# Mutating an antibody Fv against a Thalassotalea antitoxin-domain protein

The target is an antitoxin Xre/MbcA/ParS-like toxin-binding domain-containing protein from Thalassotalea: MKNDDLATILARHPKIHSSLLEVFKKEDVALRWLKSPRIQLGNKAPIDVLADDESAVEDLLYRIKTGDFS

The starting antibody Fv is: VH: QVHLEESGGGLVKPGGSLRLSCVASGFTFSGYHMSWIRQAPGKGLEWLSYINGDGTTISNADSMKGRFTISRDNARSSLYLQVHSLRVEDTAVYYCARVVDLLPDGYFTIVHWGQGTLVTVSS VL: QSALTQPPSASGTPGQRVTISCSGSSSNIDSDGGHWYQQLPGTAPKLLIYSDNLRASGVPDRFSGSRSGTSASLAISGLRSEDEADYYCAASDSSGLTAVFGTGTKVTVL

Co-folded model of the target and the binder:
Amino acid sequence: MKNDDLATILARHPKIHSSLLEVFKKEDVALRWLKSPRIQLGNKAPIDVLADDESAVEDLLYRIKTGDFS
Amino acid sequence: QVHLEESGGGLVKPGGSLRLSCVASGFTFSGYHMSWIRQAPGKGLEWLSYINGDGTTISNADSMKGRFTISRDNARSSLYLQVHSLRVEDTAVYYCARVVDLLPDGYFTIVHWGQGTLVTVSS
Amino acid sequence: QSALTQPPSASGTPGQRVTISCSGSSSNIDSDGGHWYQQLPGTAPKLLIYSDNLRASGVPDRFSGSRSGTSASLAISGLRSEDEADYYCAASDSSGLTAVFGTGTKVTVL
């Protein structure tokens, strides 16, 4: 649908918005990441976790950004 | 720490078969995708096969279809590559690799490699 | 699928900057970005750079990556003798289930 704009979805999450673009470069790739279930989030998509546990999404992005694959 | 230990290589005649194994430790094996890559002596890296964490998705390089079969046993933290109908050009070091899914659609990043096991195909 | 194209060799003296090019296509590097691996003599490859320009943990910041369209580049600044190795670019296709490696570049420190 037409409400898939990254800026709209992340209007209340500016740190996550900037981290996503730093890591994924392209808006469409960042949107697909937001909509894809992650085992690190209990098989929930990040977009479904934002309201209840923003820090879990921030922590996951931080590990990706810093190359921490341990 | 993450450790991947391949085994099962050795000298084999053309037409022969081998089963390569990789034992993993230092991480929850079933939570991660795995891959096999090989490197012929003095040559570059060649991706062979991929298997996702629960083993329900497998992808193989086109050149390897029908001769190589990837599998995993999550209870034993083990990855396997069954190789059949071996040819001299299959002589290579075979690497077990831990794969991380960073991007949507299964973006494929190899983050850890084993030491490799040598397969020599010679008459 | 065809290997990504790299120059077969590159060289520099200690302290110099060396760059390595990697040519791919819209179906791999331009789609999902490029990665770089270092292979020291007699060892397994090690991840250096992923997602075009992100460094793996423990990789010195003198290693940097970039991408423009279907081409990726690895730069080694402040070249050191321990950087003498083979370097491979890599990419996956848009499905994320297949991968391709570059042809490899041998870096020599003179």

The site combines hydrophobic residues (V23, F24, V29, W33, I64, F69) with basic ones (K25, K26, R32, R38). Binder residues are marked HC (heavy chain) or LC (light chain), and unmarked residues belong to the target. Numbering runs sequentially along each chain.

All structures and binding effects here are computed estimates, untested by experiment. Each mutant is compared with the parent sequence, the best design up to that point.

## HC L102Y + HC G106D

Problem: Is HC L102Y + HC G106D, in CDR-H3, a neutral change for binding?

Solution: No, it is predicted to be beneficial, and both mutations carry forward. HC Y102 keeps leucine's contacts with W33, I64 and F69, adding F24 and a backbone hydrogen bond to R38. Its ring may fill this hydrophobic patch better. HC D106 makes no lasting contact, so its share is unclear.

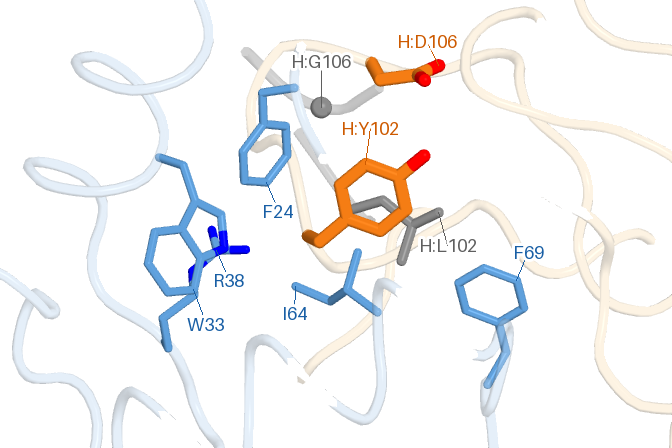
HC L102Y + HC G106D near F24, W33, R38, I64 and F69, with old side chains gray, new ones orange and target residues blue. These views use one predicted model apiece and draw its polar contacts as dashes; the description keeps to bonds found in a majority of the models.

## HC G31M + HC D105W

Problem: If HC G31M + HC D105W were made, would binding suffer?

Solution: No, predicted binding improves, and this mutant becomes the parent sequence. In CDR-H1, HC M31 rests against I39, which glycine only grazes. In CDR-H3, HC W105 trades a salt bridge with R32 for packing against F24 and V29. The added hydrophobic contact plausibly outweighs the lost charge pair.

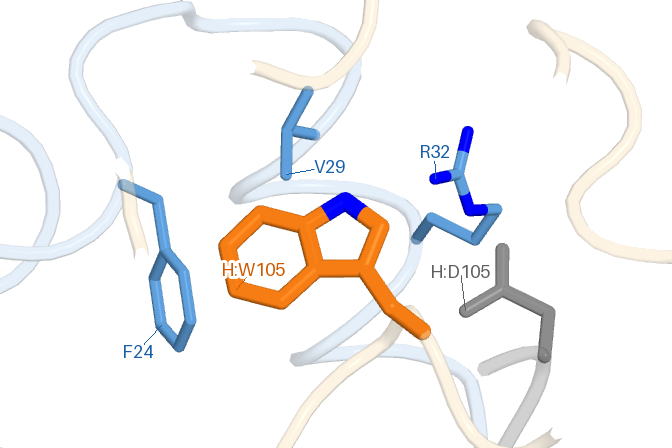
HC D105W near F24, V29 and R32, with the old binder overlaid on the new pose.

## HC Y102K + HC P104T

Problem: Could you tell me whether HC Y102K + HC P104T makes a weaker binder?

Solution: Yes, much weaker in the prediction. In the parent sequence, HC Y102 packs against Q40, L60, R63, I64 and F69, hydrogen bonding to R63 and the S70 backbone. Lysine merely brushes R38. Threonine loses proline's close fit with F24, V29 and W33. Both CDR-H3 replacements seem too polar for this surface.

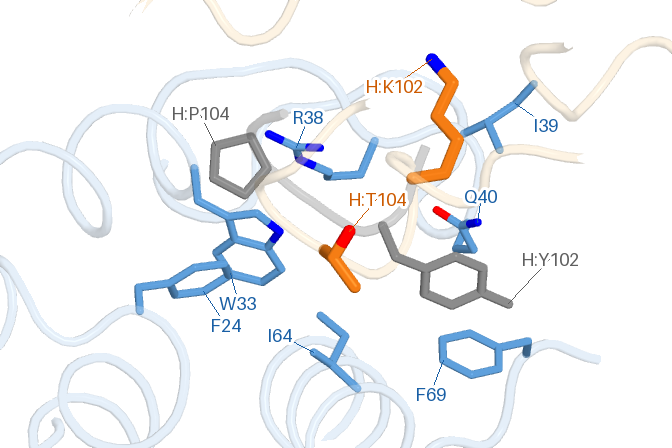
HC Y102K + HC P104T near F24, W33, R38, I64 and F69.

## HC Y32D + HC H33Y

Problem: Does HC Y32D + HC H33Y, in CDR-H1, leave binding unchanged?

Solution: No, the computed effect is detrimental. HC D32 hydrogen bonds to Q40 but gives up tyrosine's packing on I39, probably a poor exchange. Neither residue at HC 33 holds a target contact.

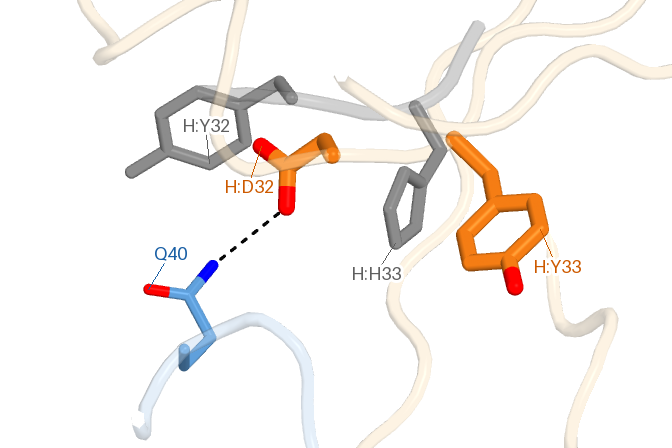
HC Y32D + HC H33Y near Q40, with the old binder overlaid on the new pose.

## HC Y102P + LC S94W

Problem: Would binding suffer with HC Y102P + LC S94W?

Solution: Yes, it is expected to suffer. Of tyrosine's many contacts, HC P102 retains only I64 and the backbone bond to W33, likely because it lacks both reach and a hydroxyl. In CDR-L3, LC W94 lies against R32, replacing serine's backbone hydrogen bond to it.

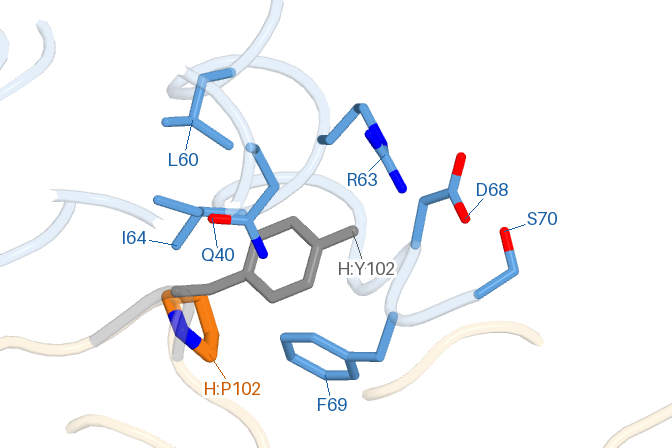
HC Y102P near Q40, L60, R63, I64, F69 and S70.

## LC Y50N + LC L54I

Problem: I wonder whether LC Y50N + LC L54I weakens the binder?

Solution: Yes, the model makes it far weaker. Framework residue LC Y50 hydrogen bonds to the I64 and G67 backbones, whereas the shorter asparagine only contacts F69. In CDR-L2, LC I54 packs on I64 and F69 instead of V23, and LC S51 loses its hydrogen bonds. The light chain's polar anchoring appears disrupted.

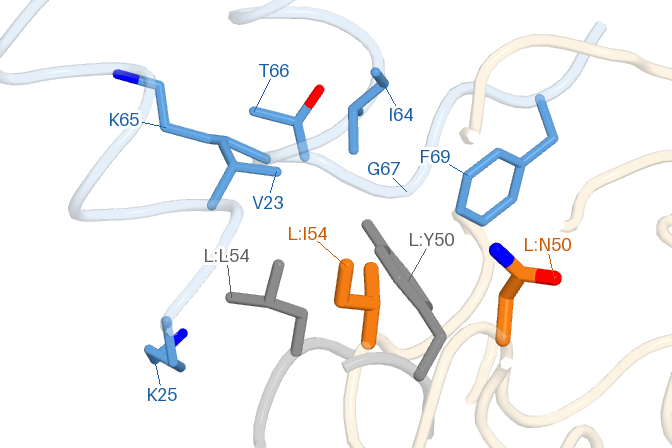
LC Y50N + LC L54I near V23, I64, G67 and F69.

## HC D101Y + LC D52E

Problem: Is HC D101Y + LC D52E neutral for binding?

Solution: No, it is predicted to be strongly detrimental. In the parent sequence, HC D101 in CDR-H3 engages R38 and I39, while LC D52 in CDR-L2 grazes K25. The mutant has no reliable modelled pose, so contacts cannot explain the loss.

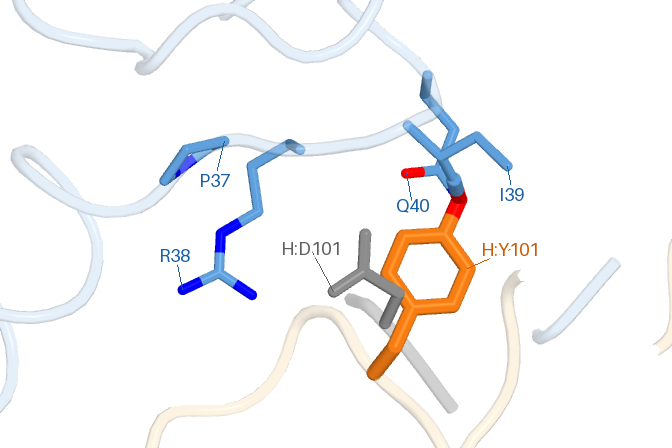
HC D101Y near P37, R38, I39 and Q40.

## HC Y32V + LC S51L

Problem: If HC Y32V + LC S51L were introduced, would binding suffer?

Solution: Yes, predicted binding falls. HC V32 loses I39, perhaps being too short. In CDR-L2, LC L51 exchanges serine's hydrogen bond to the V23 backbone for packing on F24, keeping its backbone bond to K25. HC W105 meanwhile loses F24.

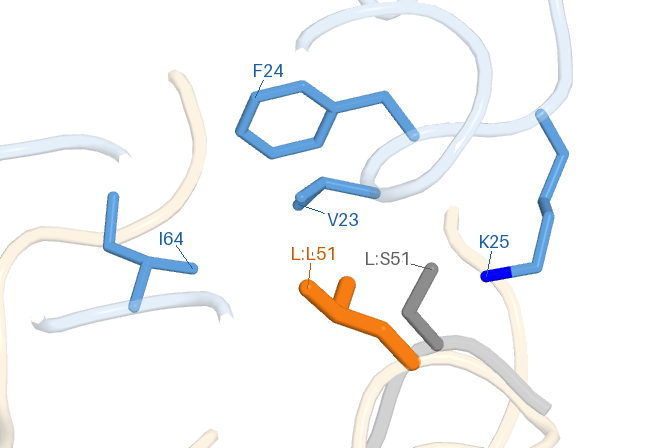
LC S51L near V23, F24, K25 and I64.

## LC A56P

Problem: Might LC A56P, in CDR-L2, make this a weaker binder?

Solution: Not weaker; stronger, in fact, by prediction, and the mutation is kept. Alanine scarcely reaches G67, whereas proline packs against F69 and may stiffen the loop. The gain comes even though HC D101 loses its salt bridge with R38.

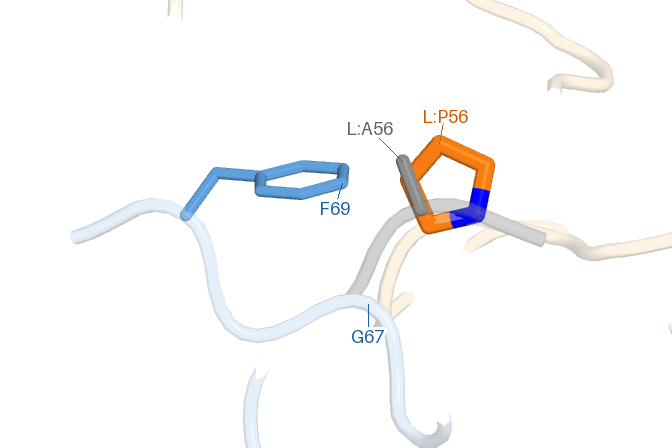
LC A56P near G67 and F69.

## HC M31F + HC L103H

Problem: Is HC M31F + HC L103H a neutral change?

Solution: No, it is highly detrimental in the model. HC F31 contacts I39 just as methionine does. In CDR-H3, HC H103 moves to F24 and V29, abandoning leucine's packing on I64 and F69 and its backbone bond to R38. HC Y102 also loses Q40 and R63, suggesting that the polar ring unsettles the loop.

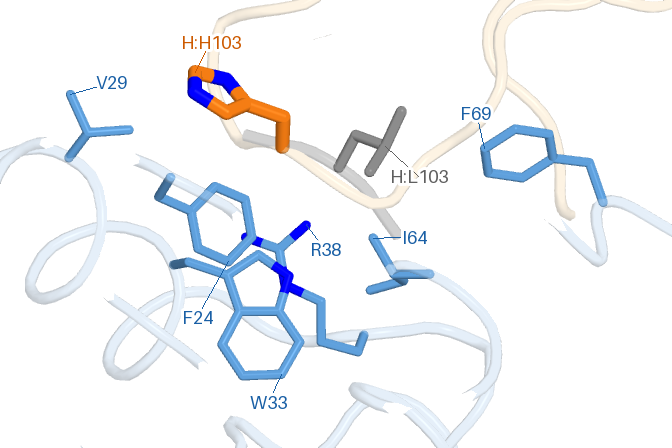
HC L103H near F24, V29, R38, I64 and F69.

## HC P104W + LC S51A

Problem: Would HC P104W + LC S51A harm binding?

Solution: Yes, predicted binding drops sharply. HC W104 makes a backbone hydrogen bond to R38 but loses proline's packing on F24, V29 and W33, possibly through excess bulk. LC A51 loses serine's bonds to V23 and K25. Either mutation could be responsible.

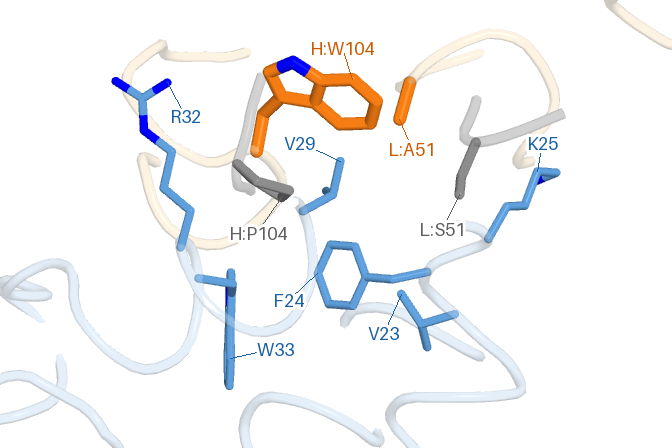
HC P104W + LC S51A near V23, F24, K25, V29 and W33.

## LC D32S + LC Y50R

Problem: Can you say whether LC D32S + LC Y50R gives a weaker binder?

Solution: Yes, a far weaker one is predicted. The mutations remove a CDR-L1 aspartate that pairs with R32 and the tyrosine that contacts I64, G67 and F69. Extra positive charge may suit this basic site poorly, but no dependable pose emerges to check that.

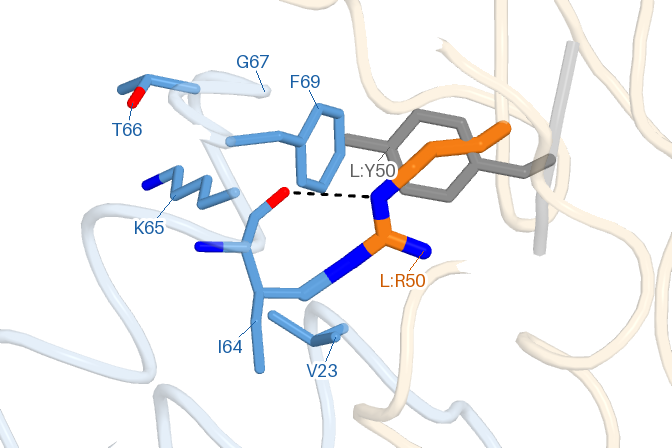
LC Y50R near I64, G67 and F69.

## HC D101Q + LC L54F

Problem: Is HC D101Q + LC L54F neutral as far as binding goes?

Solution: No, it is computed to be beneficial, and both mutations join the parent sequence. LC F54 extends leucine's V23 contact to E22 and K65. HC Q101 swaps contacts with R38 and I39 for a backbone hydrogen bond to Q40. The broader aromatic surface may help, though neither mutation is tried alone.

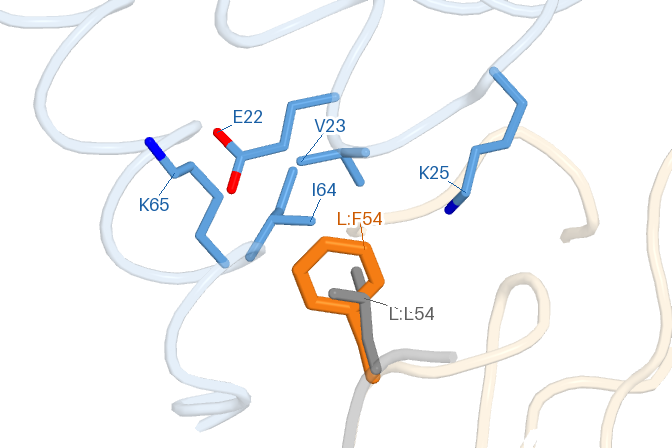
LC L54F near E22, V23 and K65.

## HC Q101D + HC L103F

Problem: If HC Q101D + HC L103F were made, would binding suffer?

Solution: Yes, modelled binding declines. The restored aspartate pairs with R38 and contacts I39, but loses the Q40 bond. HC F103 adds F24 and I64 to leucine's contacts, while HC W105 loses V29. Crowding is possible, but these richer contacts do not readily explain the decline.

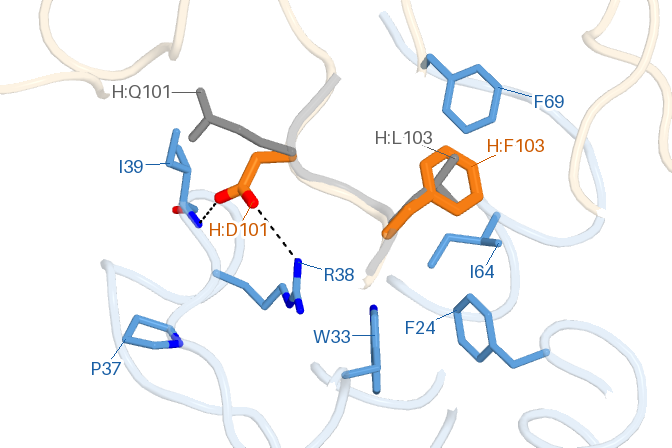
HC L103F + HC Q101D near F24, R38, I39, I64 and F69.

## HC L103F + LC D32S

Problem: I was wondering whether HC L103F + LC D32S weakens the binder?

Solution: Yes, and greatly, according to the prediction. HC F103 adds I64, but uncharged LC S32 loses the salt bridge with R32. Backbone bonds from LC D30 to K26 and LC S51 to K25 also vanish. Both mutations appear in other weakened mutants, so neither can be singled out.

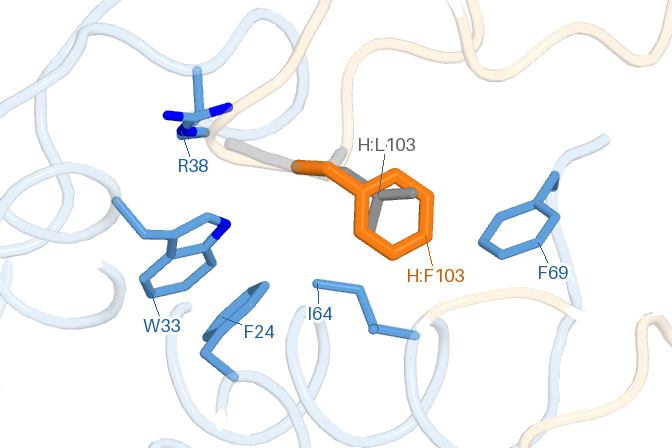
HC L103F near F24, W33, R38, I64 and F69.

## HC V111L + LC S51L

Problem: Is HC V111L + LC S51L a neutral change?

Solution: Yes, predicted binding is about the same, and the parent sequence stays. In CDR-H3, the longer HC L111 packs on F69, which valine only skims. LC L51 again trades the V23 bond for F24. HC L103 and HC W105 lose those same two phenylalanines, so gains and losses may cancel. The salt bridge from LC D32 to R32 also disappears, suggesting it is not essential.

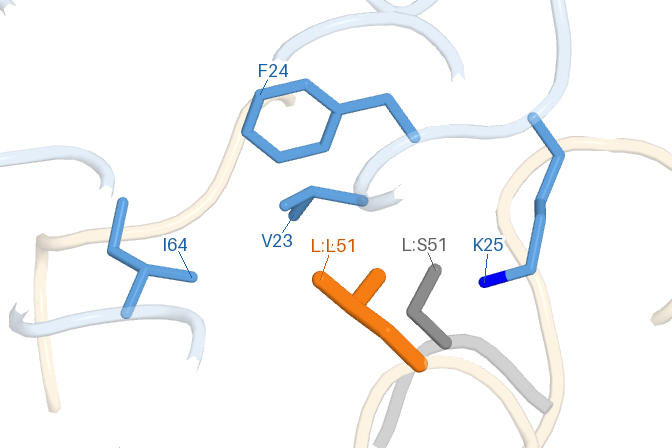
LC S51L near V23, F24, K25 and I64.

## The resulting design

The best design carries HC G31M + HC D101Q + HC L102Y + HC D105W + HC G106D and LC L54F + LC A56P. It is predicted to bind far better than the start, with a confidently modelled interface.

Its sequence is: VH: QVHLEESGGGLVKPGGSLRLSCVASGFTFSMYHMSWIRQAPGKGLEWLSYINGDGTTISNADSMKGRFTISRDNARSSLYLQVHSLRVEDTAVYYCARVVQYLPWDYFTIVHWGQGTLVTVSS VL: QSALTQPPSASGTPGQRVTISCSGSSSNIDSDGGHWYQQLPGTAPKLLIYSDNFRPSGVPDRFSGSRSGTSASLAISGLRSEDEADYYCAASDSSGLTAVFGTGTKVTVL

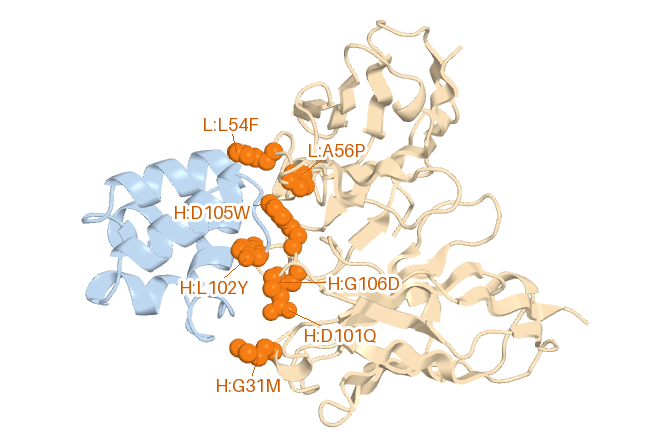
The final complex, with the target pale blue, the binder pale orange and side chains that differ from the start as orange spheres.

## What this target wants

The predictions favor a hydrophobic CDR-H3 core. Tyrosine at HC 102 packs on L60, I64 and F69 while hydrogen bonding to R63 and S70. Leucine at HC 103 meets F69, and proline at HC 104 and tryptophan at HC 105 cover F24 and V29. Methionine at HC 31 and tyrosine at HC 32 cover I39.

On the light chain, they favor tyrosine at LC 50 for the I64 and G67 backbones, phenylalanine at LC 54 beside V23, and proline at LC 56. Aspartates at LC 32 and HC 106 pair with R32 and R38 in the final model, but salt bridges can be traded away, and glutamine serves at HC 101.

The predictions caution against replacing HC Y32, HC Y102, HC P104, LC D32 or LC Y50, and against rings at HC 103, although all that evidence comes from paired mutations. More contacts alone do not guarantee stronger predicted binding.